The target was a pyridoxamine 5'-phosphate oxidase-related FMN-binding protein, with this sequence: MNHRAIQVAAIPESHRDLLERPLIMILATTLPDTTPQATPVWFHFEDGYIYLNTAVGRLKDRAIRANPYVALVVVDPDNSYRYIQIRGPVVEINEEQGRAHIDYLARRYTGAERFTSNPPDQQRVRFKVAPEKVNVMG

The starting design was a helical minibinder of 77 residues: MTVEEVFEKLDEIVEEPNEEELDELMEEIEEKLENGELTEEELSERLLIILVAMMKKGPAAFANANDIIIRLSVLII

Predicted structure:
């Protein structure tokens, strides 16, 4: 049993739309060598959590497994002064749901029924992020 | 095309979207990722730079960049 409760902050209603639209999210990770990286990713928001996906073994995957606290930013594409920032831990790593999740994200972002990867047998992993700290602008 | 030429072409497509040119460029990018001339990390970092640069150019350019980066994200997600 996990002794430590994870604090999940509420998403301000004023900026909730930025998490409900299929927008590019900027993911900041601490790499295994302890240096930072920021990259664009797809995501979805459900029941207070952010879900991310990547290929197993990719740098993002290795970084999150080594350092499971992330920063996430979504900027409004119609107003670059409007954004939401979320910081929090990855609380679940799920390889079994990785493929179904990336197929869902492909439908959400592109309308495609499935995600086409190269190589086609690429293994996927889903990460669940608990929003501990939320800041908004605009 | 060199990696530099690929990124110059990408800048052009973001400013003036063209589906056929983007499809062709994505094939070049895929080939360079497969042969090691370009890494997923380098591509990811470049896409973020483009997104930020287009924020400054105004809402049409930023929306174009957002859409194109969604399309290219399949190579780095």
């Amino acid at each position: 049993m996990n002794h430590r409760a994870i604090q999940v902050a509420a998403i301000p209603e004023s900026h909730r739309d930025l998490l409900e639209r299929p927008l590019i999210m900027i993911l900041a990770t601490t790499l295994p060598d302890t240096t930072p990286q920021a990259t664009p990713v797809w995501f979805h928001f459900e029941d207070g959590y952010i879900y991310l996906n990547t290929a197993v073994g990719r740098l993002k995957d290795r970084a999150i497994r080594a350092n499971p606290y992330v920063a996430l930013v979504v900027v409004d594409p119609d107003n670059s002064y409007r954004y939401i920032q979320i910081r929090g831990p990855v609380v679940e790593i799920n390889e079994e749901q990785g493929r179904a999740h990336i197929d869902y994200l492909a439908r959400r972002y592109t309308g495609a029924e499935r995600f086409t990867s190269n190589p086609p047998d690429q293994q996927r992993v889903r990460f669940k992020v608990a929003p501990e700290k939320v800041n908004v602008m605009g | 095309m060199t990696v530099e030429e690929v990124f110059e072409k990408l800048d052009e497509i973001v400013e003036e979207p063209n589906e056929e040119e983007l499809d062709e460029l994505m094939e070049e990018i895929e080939e360079k990722l497969e042969n090691g001339e370009l890494t997923e990390e380098e591509l990811s970092e470049r896409l973020l730079i483009i997104l930020v640069a287009m924020m400054k150019k105004g809402p049409a350019a930023f929306a174009n960049a957002n859409d194109i980066i969604i399309r290219l994200s399949v190579l780095i997600i």

The site centred on a hydrophobic patch of the target that included Ile24, Pro40, Trp42, Val75 and Pro77, covered by the binder's third and fourth helices. Binder Glu40 formed a salt bridge with target Arg58, and the backbone of the binder's last two residues hydrogen-bonded to target Arg58, Lys60 and Arg124.

All structures and binding changes described here were predicted by computation, not observed in experiments. Each design was made from the parent, meaning the best design up to that point, and every replacement was in the binder.

## Design 1: positions 22 and 74

The Leu22→Ile + Val74→Ala variant was built from the starting design and was predicted to be the stronger binder. In the fourth helix, Val74 had rested against target Trp42 and Phe115, whereas alanine touched only Trp42. The backbone of binder Ile70 gained a hydrogen bond to that tryptophan, suggesting that the smaller side chain let the helix settle better. Position 22 made no lasting target contact, though a contribution could not be excluded. This design became the parent.

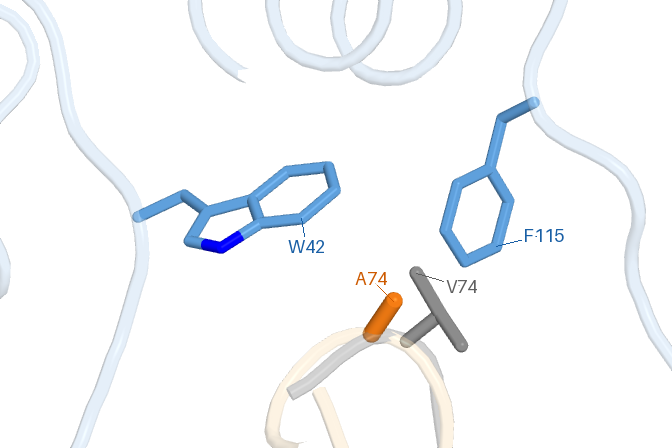
Val74→Ala beside target Trp42 and Phe115, with the old side chain gray, the new one orange and target residues blue. Here and below, any dashes link polar atoms that lie close in one sampled model; the text counts only contacts that most of the models share.

## Design 2: positions 40, 59 and 76

The model suggested that Glu40→Ala + Pro59→Glu + Ile76→Val hindered recognition of the target. Lacking a charge, Ala40 gave up the salt bridge to target Arg58, a plausible cause of the decline. Position 76 also lost its backbone hydrogen bond to target Lys60, and Glu59 lay against target Asp78, bringing like charges together. The parent was kept.

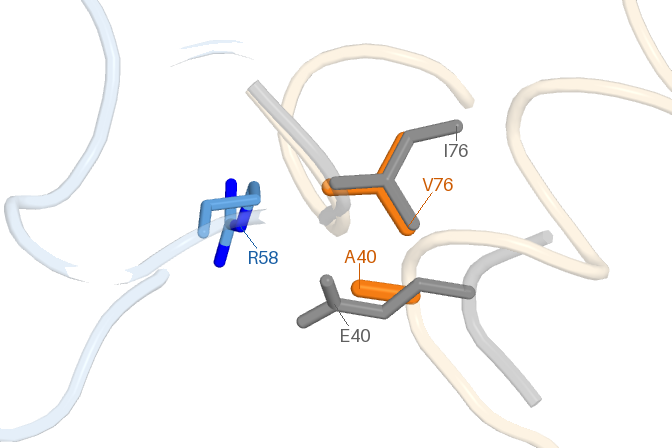
Ile76→Val and Glu40→Ala with target Arg58.

## Design 3: positions 41, 47 and 74

With Glu41→Ile + Leu47→Phe + Ala74→Arg, predicted affinity sank far below the parent's. The binder could not be placed reliably, so its new contacts were unknown. In the parent, Leu47 had met target Pro40 and Ala74 had met target Trp42, and larger side chains may have overfilled either space.

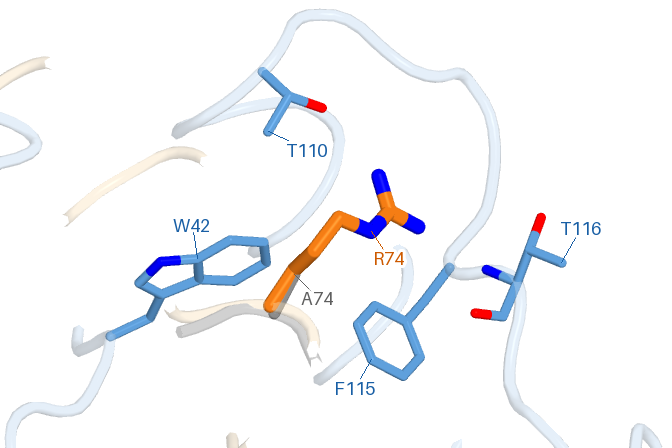
Ala74→Arg among target Trp42, Thr110, Phe115 and Thr116.

## Design 4: positions 48, 50 and 69

Built from the parent, Leu48→Ile + Ile50→Val + Ile69→Val was computed to bind more strongly. In the third helix, Ile48 kept leucine's contacts with target Ala38 and Pro40 but exchanged target Ile26 for Thr39. Isoleucine branches closer to the backbone, which may have suited this stretch of target strand. Val69 still reached target Ile24 with less bulk, and position 50 stayed off the interface. All three replacements were carried forward, their separate effects unresolved.

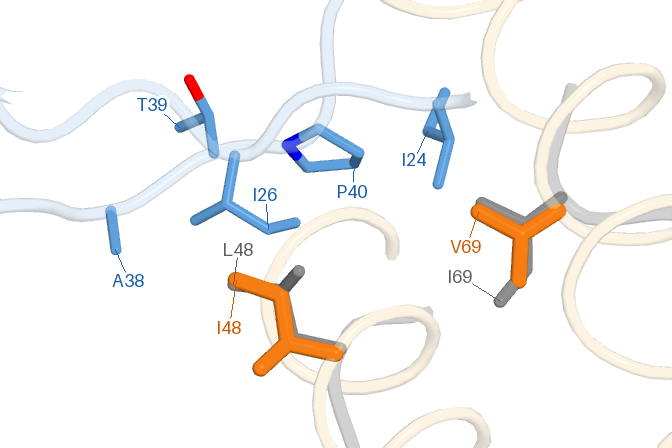
Leu48→Ile and Ile69→Val with target Ile24, Ile26, Ala38, Thr39 and Pro40.

## Design 5: positions 43 and 60

According to the model, Leu43→Ala + Ala60→Lys greatly hindered recognition. Neither position had a stable contact with the target before or after. Nevertheless, binder Ile48 lost target Ala38 and Thr39, and binder Phe62 lost target Val75. The replacements may have disturbed how the binder's own helices fitted together, altering the interface indirectly. Both were discarded.

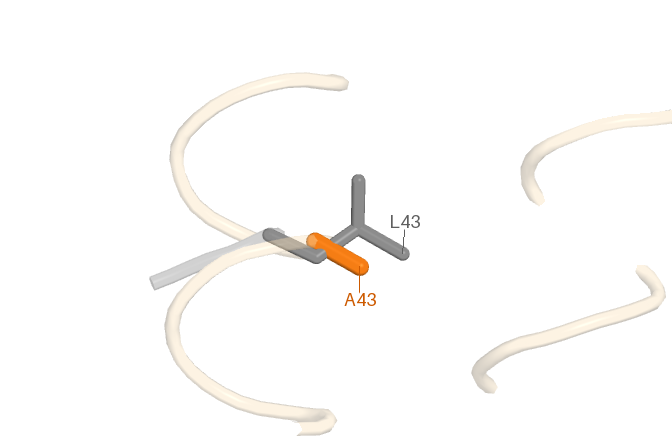
Leu43→Ala, with no target residue near enough to be drawn.

## Design 6: positions 66 and 70

The expected affinity of Asn66→Ala + Ile70→Val fell far below that of the parent. Both replacements shortened side chains on the fourth helix. Ala66 only grazed target Pro77, where asparagine had made firm contact, and Val70 kept target Ile24 and Tyr109 but no longer reached Leu23. One or both positions probably needed the extra length to cover this nonpolar surface.

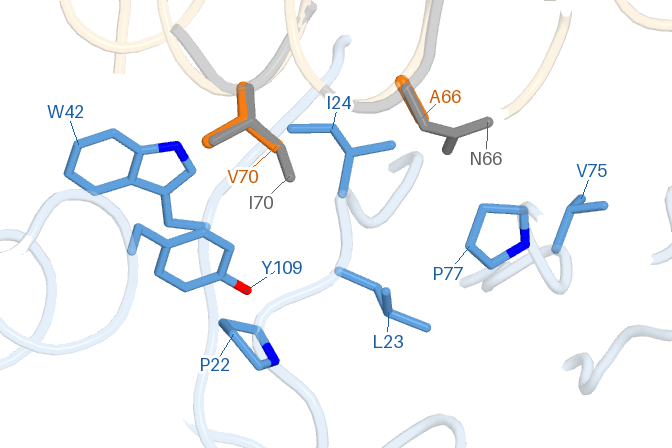
Ile70→Val and Asn66→Ala near target Leu23, Ile24, Trp42, Pro77 and Tyr109.

## Design 7: positions 44, 55 and 66

The Ser44→Ile + Met55→Trp + Asn66→Ile variant was predicted to be a much weaker binder than the parent. No trustworthy arrangement of the complex emerged. Met55 had lain against target Val75 and Ser80, where a rigid indole ring might not fit as flexible methionine did. Branched isoleucines at positions 44 and 66 could equally have caused crowding.

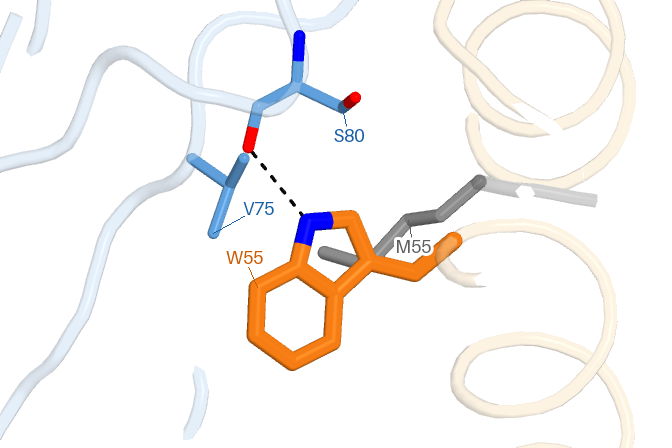
Met55→Trp beside target Val75 and Ser80.

## Design 8: positions 51, 66 and 77

Modelling indicated that Leu51→Phe + Asn66→Ala + Ile77→Val sharply impaired recognition. Phe51 made fuller contact with target Ile24, and Val77 preserved the terminal contacts with target Trp42, Phe115, Arg58 and Arg124. Ala66, however, again scarcely reached target Pro77. That recurrence made Asn66→Ala a suspect, although it was never tried alone. The parent stood.

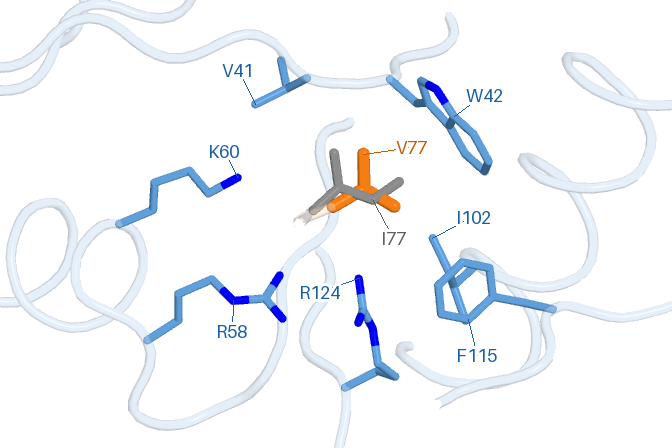
Ile77→Val among target Trp42, Arg58, Phe115 and Arg124.

## Design 9: positions 6, 56 and 73

With Val6→Met + Lys56→Gly + Ser73→Ala, computed affinity rose above the parent's. Only position 73 was in regular contact with the target. Alanine stayed against target Pro40 while giving up serine's hydrogen bond to target Trp42. Burying a hydroxyl costs it its interactions with water, so a plain methyl group may have suited this hydrophobic spot better. The other two replacements could have acted through the fold, and all three entered the new parent.

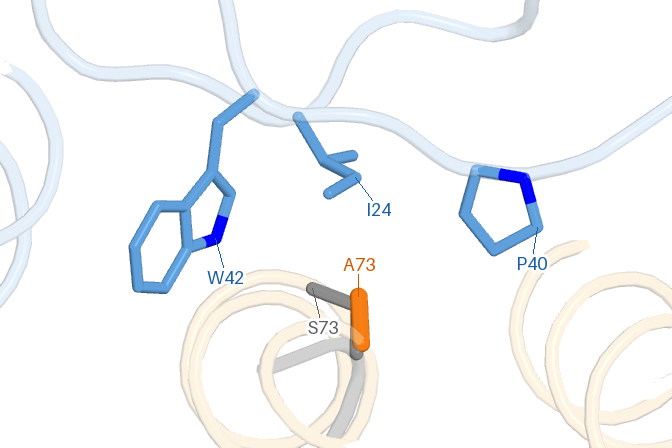
Ser73→Ala with target Ile24, Pro40 and Trp42.

## Design 10: positions 23, 34 and 35

Made from the new parent, Asp23→Lys + Glu34→Lys + Asn35→Ser was predicted to be neither clearly stronger nor weaker. Lys34 lost glutamate's hydrogen bond to target Asn118, while positions 23 and 35 remained off the interface. That bond from the second helix therefore seemed dispensable, as exposed polar contacts often are. The replacements were not adopted.

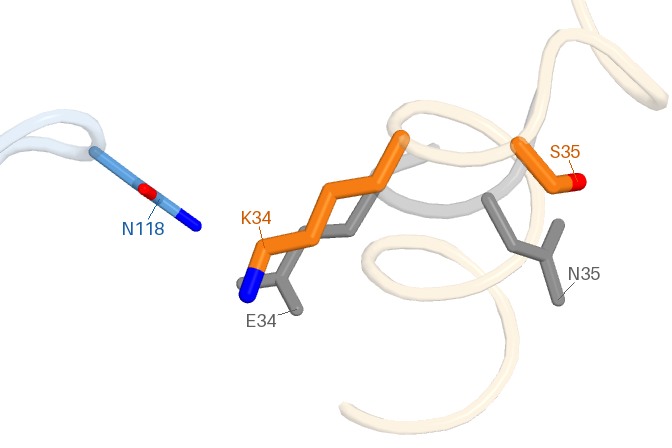
Glu34→Lys and Asn35→Ser with target Asn118.

## Design 11: positions 55, 74 and 75

The model suggested that Met55→Trp + Ala74→Tyr + Leu75→Trp severely hindered recognition. Tyr74 reached beyond target Trp42 to Phe115 and Thr116, even hydrogen-bonding to the latter's backbone. Yet binder Ala73 lost target Pro40, Trp55 lost target Val75, and Trp75 merely brushed target Arg58, as leucine had. The large rings may have made their new contacts at the expense of the overall fit.

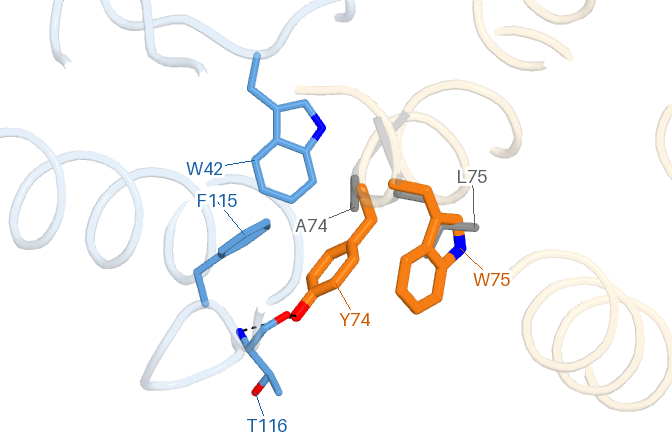
Ala74→Tyr and Leu75→Trp with target Trp42, Phe115 and Thr116.

## Design 12: positions 40 and 76

The predicted affinity of Glu40→Asp + Ile76→Val stayed about level with that of the parent, which was retained. Asp40 preserved the salt bridge to target Arg58, and the Val76 backbone hydrogen-bonded to target Arg58 as well as Lys60. Valine thus appeared tolerable here, making the lost acid or Pro59→Glu a likelier explanation for design 2.

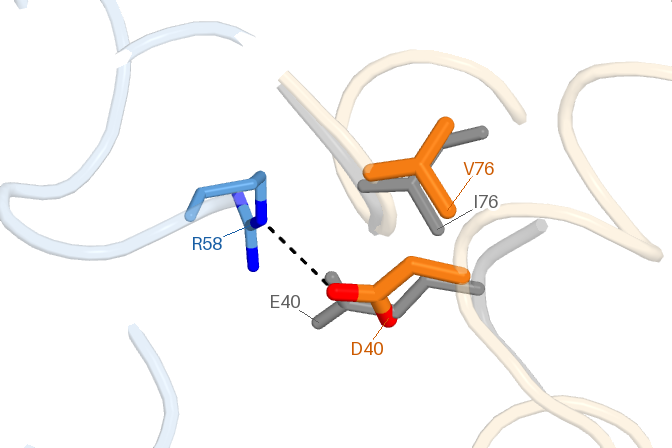
Ile76→Val and Glu40→Asp with target Arg58.

## Design 13: positions 49, 69 and 74

The Ile49→Leu + Val69→Ile + Ala74→Val variant was modelled as a far weaker binder than the parent. It restored two starting residues. Ile69 touched target Ile24 and Pro40 just as valine had, and Val74 regained target Phe115, but binder Ala73 came away from target Pro40. Even modest added bulk may have propped the fourth helix off the surface, though an indirect effect of Leu49, outside the interface, remained possible.

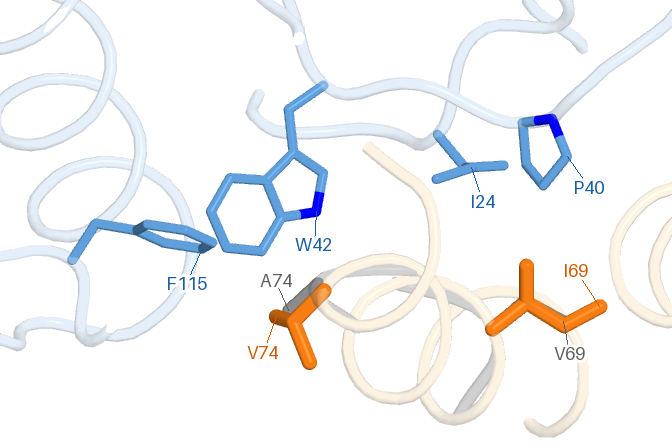
Val69→Ile and Ala74→Val with target Ile24, Pro40, Trp42 and Phe115.

## Design 14: positions 40 and 62

In the model, Glu40→Gly + Phe62→Met greatly reduced recognition. Phe62 had spanned target Val75, Pro77 and Ser80, whereas methionine, lacking the broad ring, met only Pro77. Gly40 removed the salt bridge to target Arg58 and may also have loosened its helix. Either replacement could have contributed, and neither was kept.

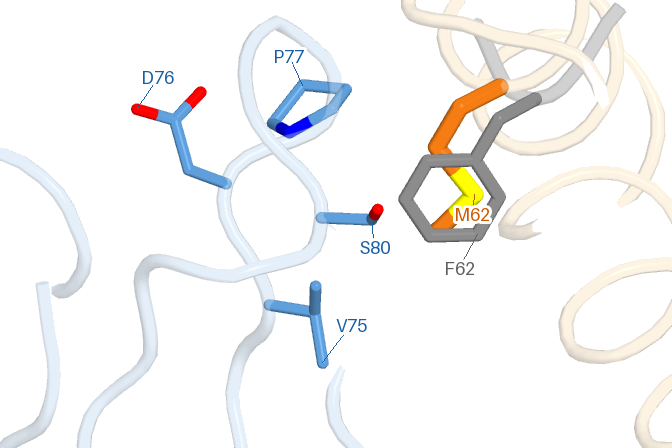
Phe62→Met beside target Val75, Asp76, Pro77 and Ser80.

## Design 15: positions 74, 76 and 77

With Ala74→Leu + Ile76→Val + Ile77→Pro, expected affinity dropped far below the parent's. Pro77 kept the backbone hydrogen bonds to target Arg58 and Arg124 while trading target Val41 for Ile102. Leu74 reached target Phe115, but binder Ile70 lost target Leu23 and binder Ala73 lost target Pro40. This again suggested crowding at position 74, although proline's rigidity may also have mattered.

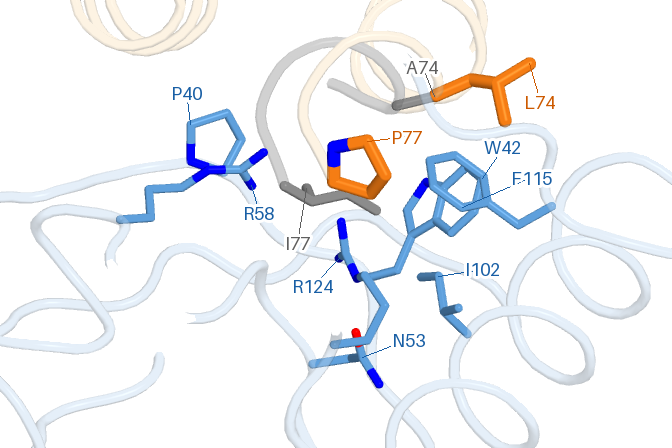
Ile77→Pro and Ala74→Leu among target Trp42, Arg58, Ile102, Phe115 and Arg124.

## Design 16: positions 44, 70 and 77

Built from the same parent, Ser44→Asn + Ile70→Leu + Ile77→Val was predicted to bind much more weakly. Asn44 lay against target Thr39 and Pro40 without serine's hydrogen bond to Thr39. Leu70 lost both target Leu23 and the backbone hydrogen bond to target Trp42, and the shorter Val77 no longer reached target Val41. These small changes in shape may have added up to a poor fit.

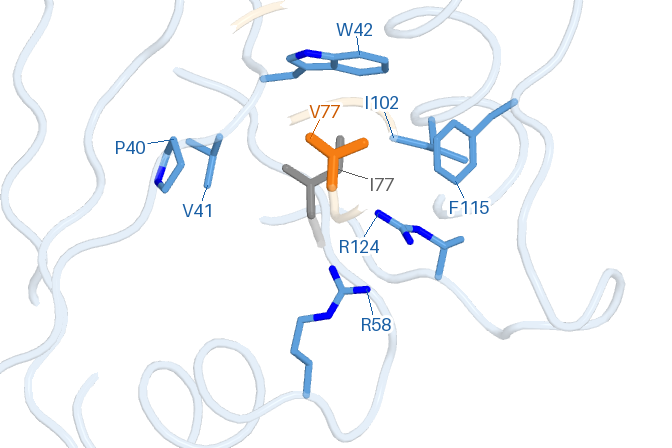
Ile77→Val among target Val41, Trp42, Arg58, Phe115 and Arg124.

## What the target wanted

The best design overall was design 9, predicted to bind far better than the start. It carried Val6→Met + Leu22→Ile + Leu48→Ile + Ile50→Val + Lys56→Gly + Ile69→Val + Ser73→Ala + Val74→Ala.

Its sequence was: MTVEEMFEKLDEIVEEPNEEEIDELMEEIEEKLENGELTEEELSERLIIVLVAMMGKGPAAFANANDIVIRLAALII

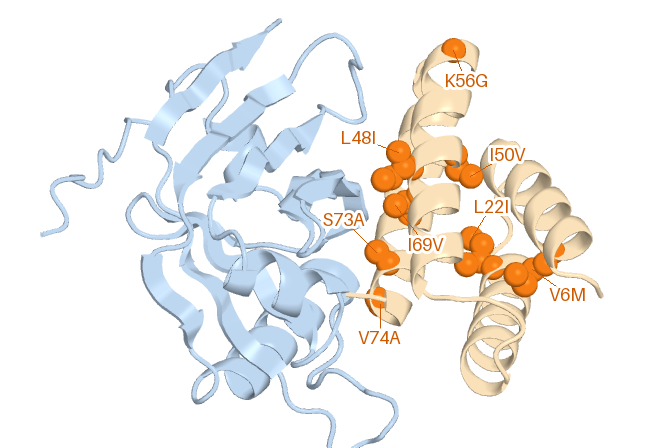
The final complex, with the target pale blue, the binder pale orange and side chains that differ from the start as orange spheres.

Because replacements always came in groups, the preferences at single positions were inferences. The predictions favored a fourth helix with small nonpolar side chains facing target Ile24, Pro40 and Trp42: valine at binder position 69 and alanine at 73 and 74. Around these they favored fuller hydrophobic residues, with binder Ile48 on the target strand at Ala38 to Pro40, Met55 and Phe62 over target Val75, Ile70 against target Leu23 and Tyr109, and Ile77 against target Trp42 and Phe115.

Among polar features, they favored keeping binder Ser44 by target Thr39, binder Asn66 by target Pro77, either acid at position 40 facing target Arg58, and the terminal backbone within reach of target Arg58, Lys60 and Arg124. They weighed against enlarging Ala74, placing tryptophan at 55, shortening 66 or 70, giving up the ring at 62, and assuming that a residue outside the interface, such as binder Leu43, could be changed freely.